# Designing a minibinder against a Caudoviricetes CMP/dCMP-type deaminase domain-containing protein

Target: MNIDTTIVKNLKTLALSGGHPKVWVASALVHRNKIISYGTNQMKTHPYQHRYSKNDQCVYWHAETLAIYNADKKLNFDKFKKSVLYVVRVKYNGAGKNKFVSGLAKPCDGCMRCIKKYEIKSVIYTLDFEENVDENFGVMIL

Starting binder: DEEKEDLKNRLADALFEAAARAKANGPNGEIGRDIRSLARPQLSDQMDPEEAREALRRLREILSS

Backbone model:
Amino acid sequence: MNIDTTIVKNLKTLALSGGHPKVWVASALVHRNKIISYGTNQMKTHPYQHRYSKNDQCVYWHAETLAIYNADKKLNFDKFKKSVLYVVRVKYNGAGKNKFVSGLAKPCDGCMRCIKKYEIKSVIYTLDFEENVDENFGVMIL
Amino acid sequence: DEEKEDLKNRLADALFEAAARAKANGPNGEIGRDIRSLARPQLSDQMDPEEAREALRRLREILSS
Repeated sequence: MNIDTTIVKNLKTLALSGGHPKVWVASALVHRNKIISYGTNQMKTHPYQHRYSKNDQCVYWHAETLAIYNADKKLNFDKFKKSVLYVVRVKYNGAGKNKFVSGLAKPCDGCMRCIKKYEIKSVIYTLDFEENVDENFGVMIL
Repeated sequence: DEEKEDLKNRLADALFEAAARAKANGPNGEIGRDIRSLARPQLSDQMDPEEAREALRRLREILSS
């Protein structure tokens, strides 16, 4: 699996620049090494997110579902099978050198239901930052 | 082309540094919106190399101030 770290860096910027006060997540659907769509978590709800959430309390847009929603306007369903979903989270790490770092972005159960419904080939997600450890990623082959 | 990939990577680094500085200094403002507007074309590969060089130059000025 070849991970495009420039995509990851730009998604971190998009996530950190969002309007949510503490939760910063961005996602992009990639097909043939090109970004088709992206999404960020929102402080607003949508029926699309509710469809995949099993509890009514988790209906705010997640970055993953928003990215897939936007991609569905552009791709035929069969092309999702050859697509890779990037999920990137940034978190505050305190004052100092590494103030904003990667956080764990493994999709929740609701987002996983959406991902599996579209038969997306794989998911690449950020892991929690660790000092003096080169950045690595979670990978799901589905 | 390797030069285009290097330029994209350098721009991505500068954008994140600017976003981190803007976030650390307070609530989202005009700088935050400018950063998002630069990141979106790079994500969609719609920024040609000359636009990318100019964006990088502007970001370096902001980061050095």

All structures and outcomes here are computed predictions, untested by experiment.

## Asp13Gln+Lys23His+Ile35Leu+Leu43Phe

Before this variant goes on the order sheet, does it hurt binding? Yes, predicted binding suffers badly against the parent sequence (the best design so far, here the start). No reliable complex emerges. On the binder's first helix, Gln13 lacks the charge for the salt bridge to target Lys9, and His23 may be too short to reach the backbone of target Leu16. On the second, Phe43 may crowd target Ile35 and Tyr38. The mutations' separate effects are unknown.

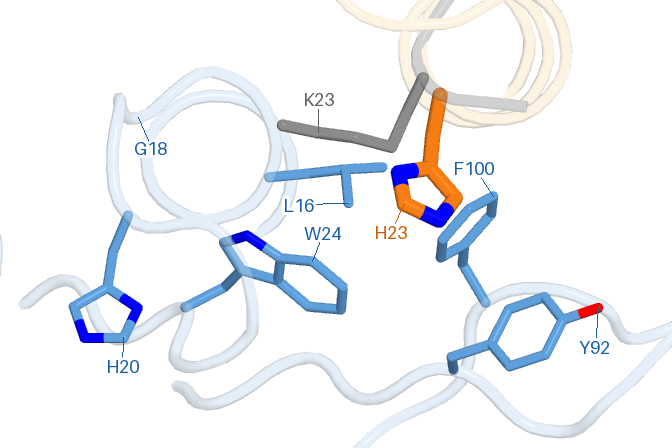
Lys23His overlaid on the parent pose near target Leu16, Trp24 and Phe100, with the old side chain gray, the new orange and target residues blue. Dashes in these pictures mark polar contacts in a single prediction; a bond that most other predictions lack is treated as absent in the text.

## Ala12Glu+Ala20Val+Arg36Lys+Ala39Leu

Does this variant bind better or worse than the parent sequence? Worse; predicted binding drops. Glu12 adds contact with target Thr6, Val20 stays against target Phe100, and Leu39 settles on target Thr13 and Leu14. However, Lys36 loses arginine's hydrogen bond to the backbone of target Ser17, and binder Arg40 leaves target Tyr38. These losses plausibly outweigh the added packing.

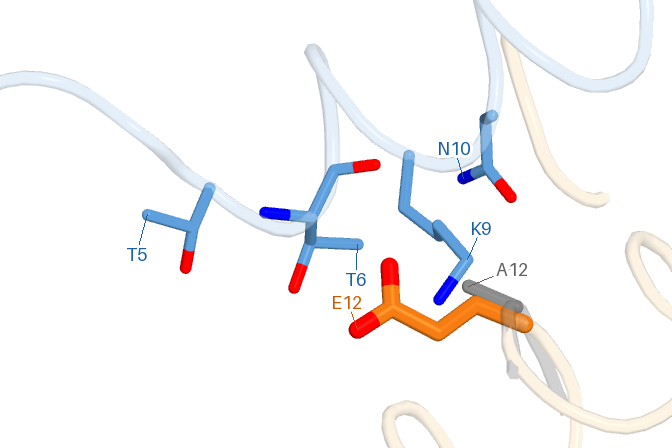
Ala12Glu beside target Thr6, Lys9 and Asn10.

## Asn28Asp+Ile35Asp

Can this variant out-bind the parent sequence? No, it is predicted to fall far short, with no dependable docking. Binder Asn28, in a loop, only grazes target Ser17 and Gly18, while Ile35 on the second helix grazes target Thr13 and Ser17. Neither has an evident positive partner there, and aspartate, a poor helix former, may destabilize the binder at 35.

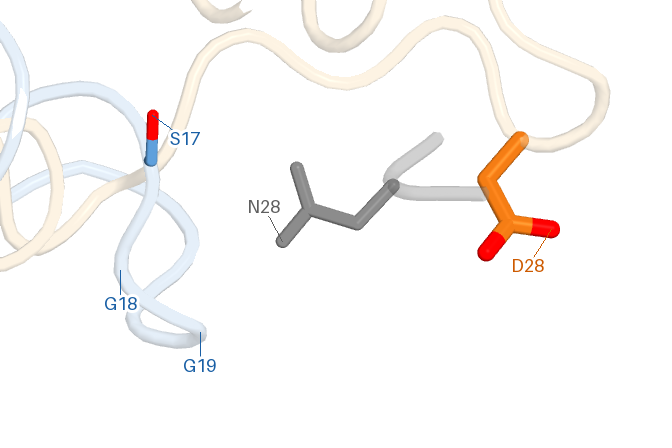
Asn28Asp overlaid on the parent pose near target Ser17 and Gly18.

## Arg36Tyr+Arg40Tyr

Do these mutations make a better binder? No, a far worse one in the prediction, without a trustworthy pose. On the second helix, Arg36 hydrogen-bonds to the backbone of target Ser17, and Arg40 lies against target Tyr38. Rigid, uncharged rings probably cannot reproduce the fit of these long, flexible side chains.

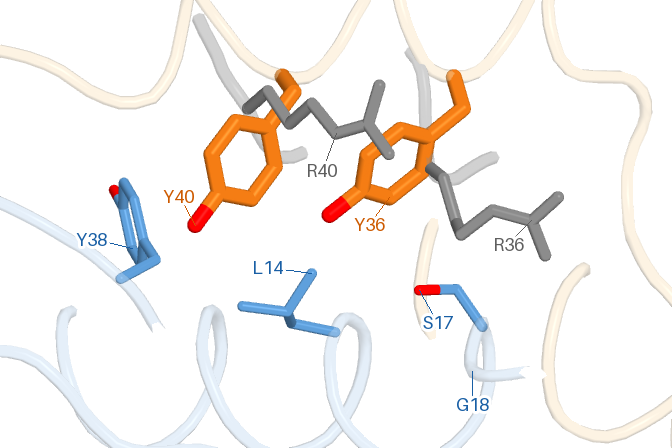
Arg36Tyr+Arg40Tyr with target Ser17 and Tyr38.

## Asn9Glu+Ala20Gln

Should this variant bind worse than the parent sequence? No, it is expected to bind better, and it becomes the new parent. Binder position 9 loses its hydrogen bonds to target Thr6 and Lys9, while Gln20 keeps the contact with target Phe100. Along the same helix, Phe16 gains packing on target Lys9 and Ala19 on target Leu16, though Asp13 retains only its salt bridge. The helix may sit better overall, but neither mutation can be credited alone.

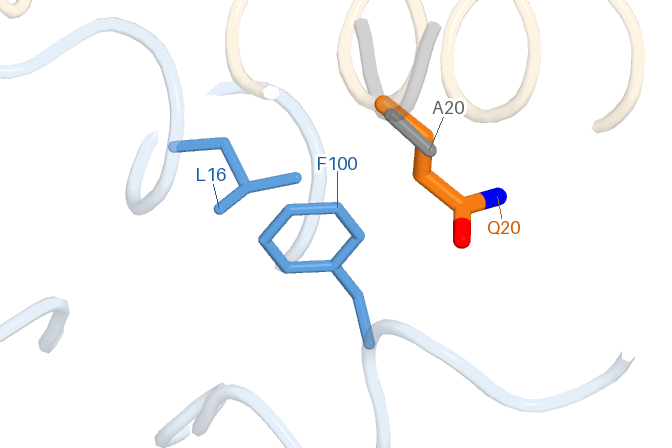
Ala20Gln beside target Leu16 and Phe100.

## Ala12Glu+Ala19Val

Gain, loss or no change from this pair? A large predicted loss, leaving the binder's placement uncertain. Both alanines face the target from the first helix, Ala12 against target Lys9 and Ala19 against target Thr13 and Leu16. Glu12 still allowed docking earlier, so suspicion falls on branched Val19, which may not fit where a methyl group does.

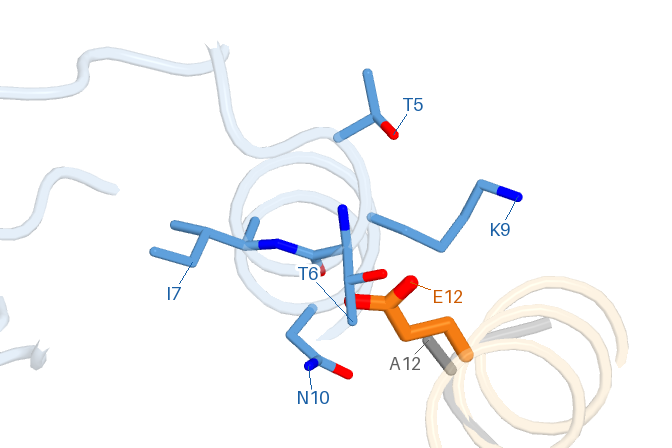
Ala12Glu overlaid on the parent pose near target Thr6, Lys9 and Asn10.

## Ala12Met+Ile31Leu+Leu43Arg

Would these mutations hurt binding? Yes, severely, according to the prediction, which finds no convincing complex. Binder Leu43 nestles among target Asn10, Leu14, Ile35 and Tyr38, a largely hydrophobic patch likely to disfavor arginine's charge. Met12 also adds bulk against target Lys9, and Leu31 reshapes a side chain that touches target Leu16 and Ser17.

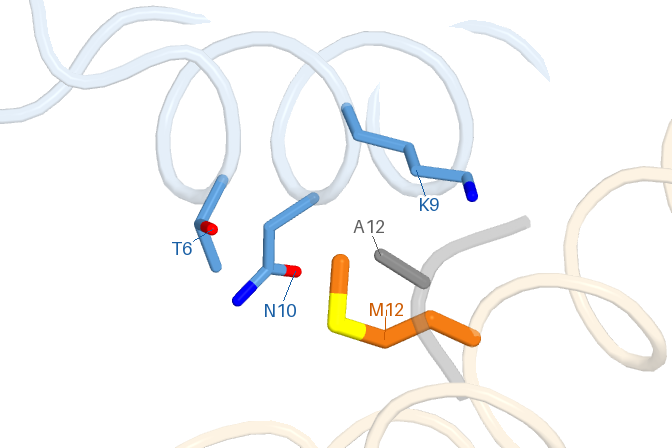
Ala12Met with target Thr6, Lys9 and Asn10.

## Leu15Gln+Ile31Ser

Is this variant better or worse than the parent sequence? Much worse; the modelled binder has no reliable pose. Binder Leu15 only brushes target Asn10 and Thr13, while Ile31 rests on target Leu16 and Ser17. Making both polar removes hydrophobic surface that may support the binder's own fold as well as the interface.

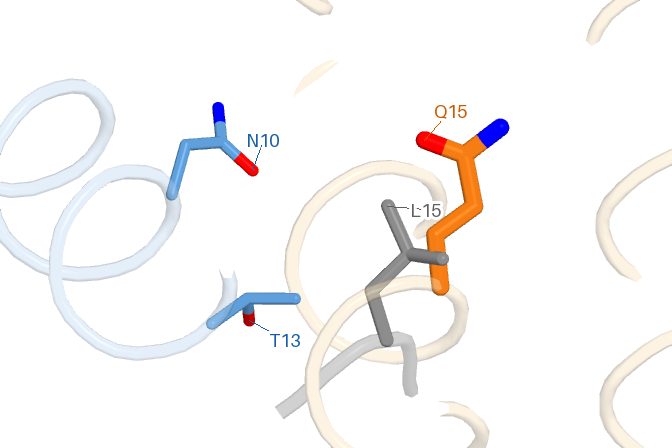
Leu15Gln overlaid on the parent pose near target Asn10 and Thr13.

## Asp13Glu+Leu15Phe+Ala19Glu

Can these first-helix mutations beat the parent sequence? No, predicted binding falls far short, and docking becomes uncertain. Glu13 keeps the charge that pairs with target Lys9, though with a longer reach, and Phe15 enlarges a marginal contact. Glu19 seems the likeliest problem, putting bulk and charge where alanine fits against target Thr13 and Leu16.

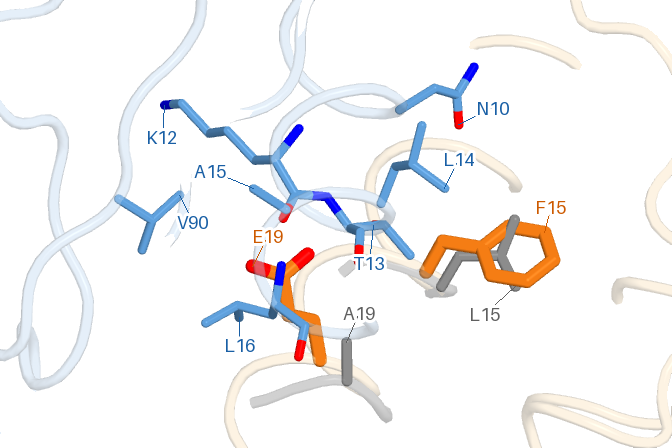
Ala19Glu+Leu15Phe overlaid on the parent pose near target Asn10, Thr13 and Leu16.

## Phe16Leu+Gly29Ala+Ile31Leu+Leu43Met

Does this set improve the binder? No, it is predicted to be far worse, with no credible pose. Binder Phe16 packs against target Lys9, Lys12 and Leu16, Ile31 against target Leu16 and Ser17, and Leu43 against the patch around target Tyr38. Gly29 has no steady contact. The swaps are conservative, and the contacts do not explain so large a drop.

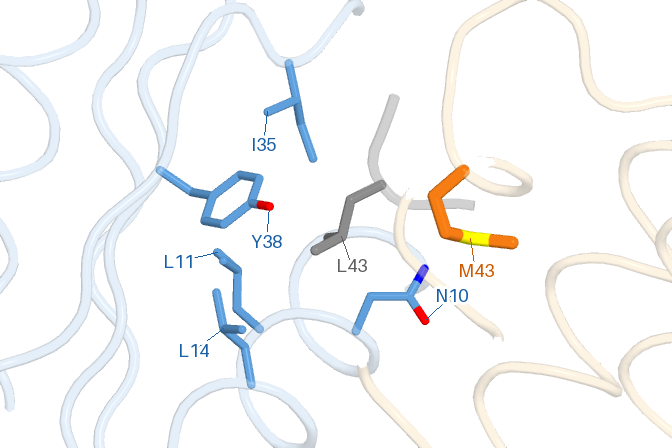
Leu43Met overlaid on the parent pose near target Leu14, Ile35 and Tyr38.

## Ala39Val

Should Ala39Val bind worse than the parent sequence? No, it should bind better by the prediction, and it is carried forward. Alanine at this second-helix position makes no steady contact, whereas valine reaches target Asn10 and Thr13. This lone mutation earns the credit, probably by filling a small gap. Leucine also reached the target here, so the earlier loss may owe more to its companion mutations.

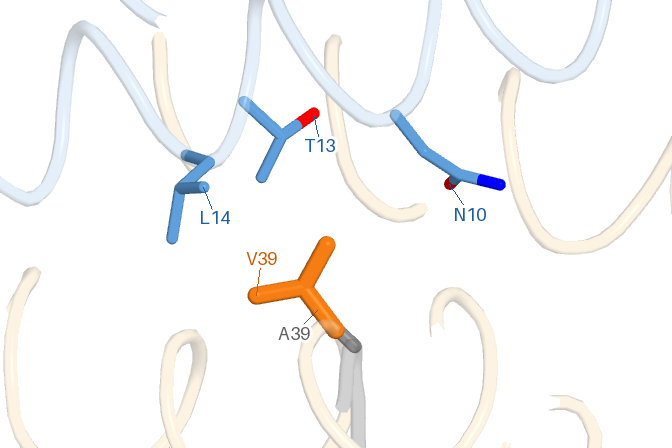
Ala39Val beside target Asn10, Thr13 and Leu14.

## Ala19Arg+Ile31Lys+Val39Ala

Gain, loss or no change from these three? A heavy predicted loss, with no dependable complex. Ala39 gives up valine's packing, but earlier designs docked with alanine there. More likely, the long, charged Arg19 and Lys31 fit poorly beside hydrophobic target Leu16.

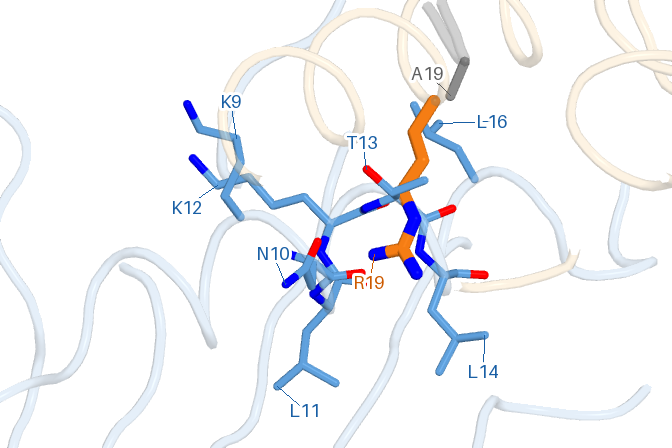
Ala19Arg overlaid on the parent pose near target Thr13 and Leu16.

## Glu5Arg+Phe16Leu

Before ordering this variant, should we expect it to hurt binding? No, the prediction is essentially neutral, and the parent sequence stays. Binder position 5 has no steady contact either way. Binder Leu16 loses touch with target Leu16 but keeps target Lys9 and Lys12 and the backbone hydrogen bond with target Thr13, while binder Asp13 regains packing on target Lys9. The aromatic ring appears dispensable.

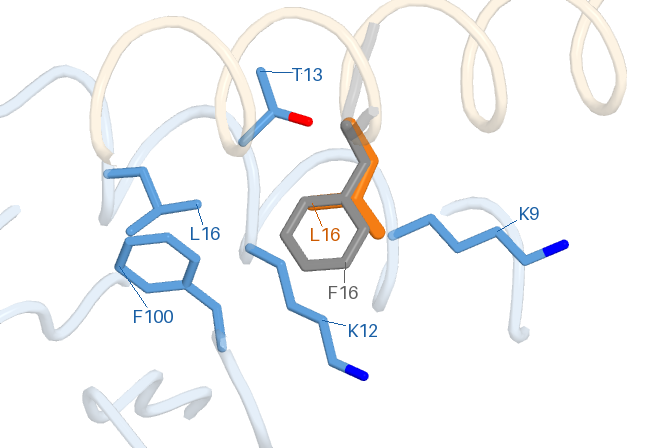
Phe16Leu among target Lys9, Lys12, Thr13 and Leu16.

## Lys23Arg+Gly32Leu+Leu43Met

Does this variant bind better or worse than the parent sequence? Better; predicted binding improves, and all three mutations are kept. Arg23 preserves lysine's contacts with target Leu16, Trp24 and Phe100, and its forked tip adds a hydrogen bond to the backbone of target Gly18. Leu32 reaches target Ser17, and flexible Met43 adds target Leu11 to its patch. Binder Ala24 and Val39 also gain packing, while Gln42 leaves target Asn10. Any of the three could contribute.

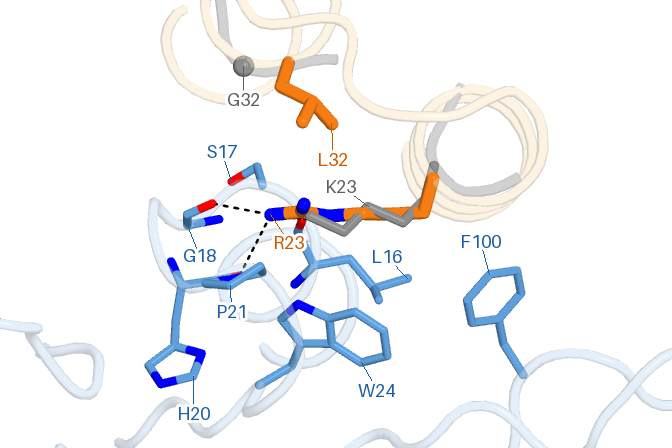
Lys23Arg+Gly32Leu near target Leu16, Ser17, Gly18, Trp24 and Phe100.

## Asp6Arg+Phe16Leu+Gly29Ala+Leu63Ile

Can this variant out-bind the parent sequence? Yes, the prediction says it can, and it becomes the parent. Binder Leu16 again holds target Lys9, Lys12 and Thr13, and binder Leu15 now packs on target Thr13. Positions 6, 29 and 63, one on each binder helix, make no steady contact. The contacts explain little, although Ala29 may stabilize its helix. Phe16Leu, Gly29Ala and Leu43Met now coexist, casting suspicion on Ile31Leu in the earlier variant that contained all four.

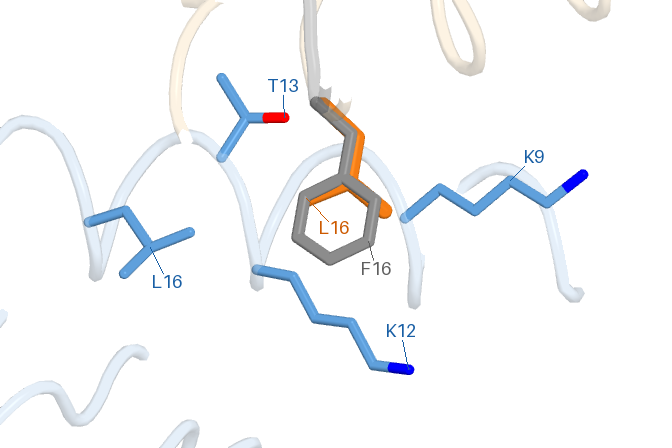
Phe16Leu beside target Lys9, Lys12, Thr13 and Leu16.

## Ala19Trp+Arg23Gly+Leu32Gln

Do these mutations make a better binder? No, a much worse one is predicted, with no reliable placement. Gly23 removes the side chain that bonds to the backbone of target Leu16 and Gly18. Trp19 probably overfills the space against target Thr13 and Leu16, and Gln32 makes the contact with target Ser17 polar.

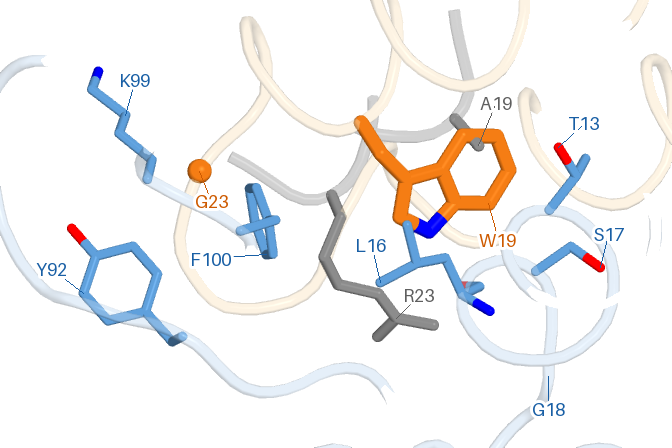
Arg23Gly+Ala19Trp overlaid on the parent pose near target Thr13, Leu16, Gly18 and Phe100.

## Ile35Leu+Arg36Gly

Should this variant bind worse than the parent sequence? Yes, far worse in the prediction, again without a convincing complex. Glycine cannot supply Arg36's hydrogen bond or packing with target Ser17, and may loosen the second helix. Binder Ile35 hardly meets the target, but every variant changing it also docks unreliably, so Leu35 may share the blame.

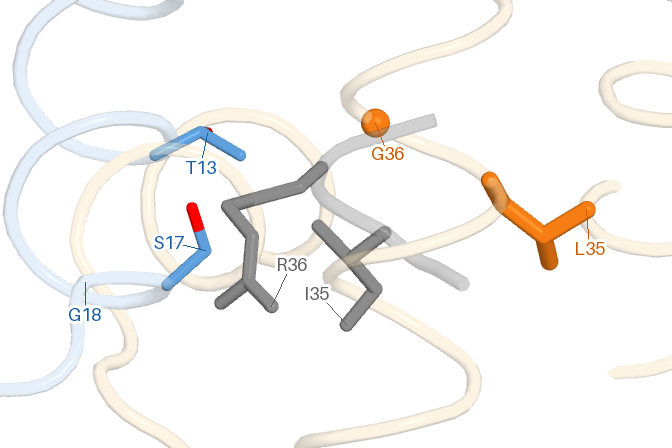
Arg36Gly+Ile35Leu overlaid on the parent pose near target Thr13, Ser17 and Gly18.

## What the target wants

The best design comes from the Asp6Arg+Phe16Leu+Gly29Ala+Leu63Ile variant. It has a confidently modelled interface and is predicted to bind far better than the start.

Final binder: DEEKERLKERLADALLEAAQRARANGPNAEILRDIRSLVRPQMSDQMDPEEAREALRRLREIISS

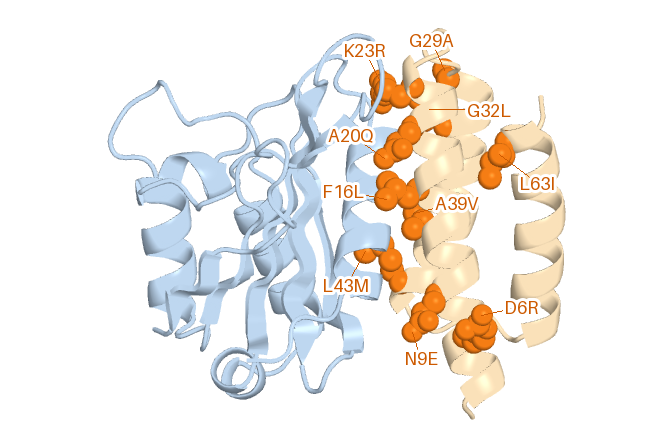
The final complex, with the target pale blue, the binder pale orange and side chains that differ from the start as orange spheres.

The predictions favor two binder helices lying against the target stretch from Lys9 to Gly18. On the first, they favor Asp13 for the salt bridge to target Lys9, leucine or phenylalanine at 16, a small Ala19 against target Thr13 and Leu16, and Gln20 beside target Phe100. Arg23 suits the target backbone at Leu16 and Gly18 while packing on target Trp24 and Phe100.

On the second helix, they favor Leu32 and Arg36 at target Ser17, and Arg40 against target Tyr38. Hydrophobic side chains complete the fit: Val39 against target Asn10, Thr13 and Leu14, and Met43 among target Leu11, Leu14, Ile35 and Tyr38.

They disfavor enlarging binder Ala12 or Ala19, replacing Leu15, Ile31, Ile35 or Arg36, shortening residue 23, and putting a charge or a ring at 43. These warnings are inferences, since each comes from variants with several mutations.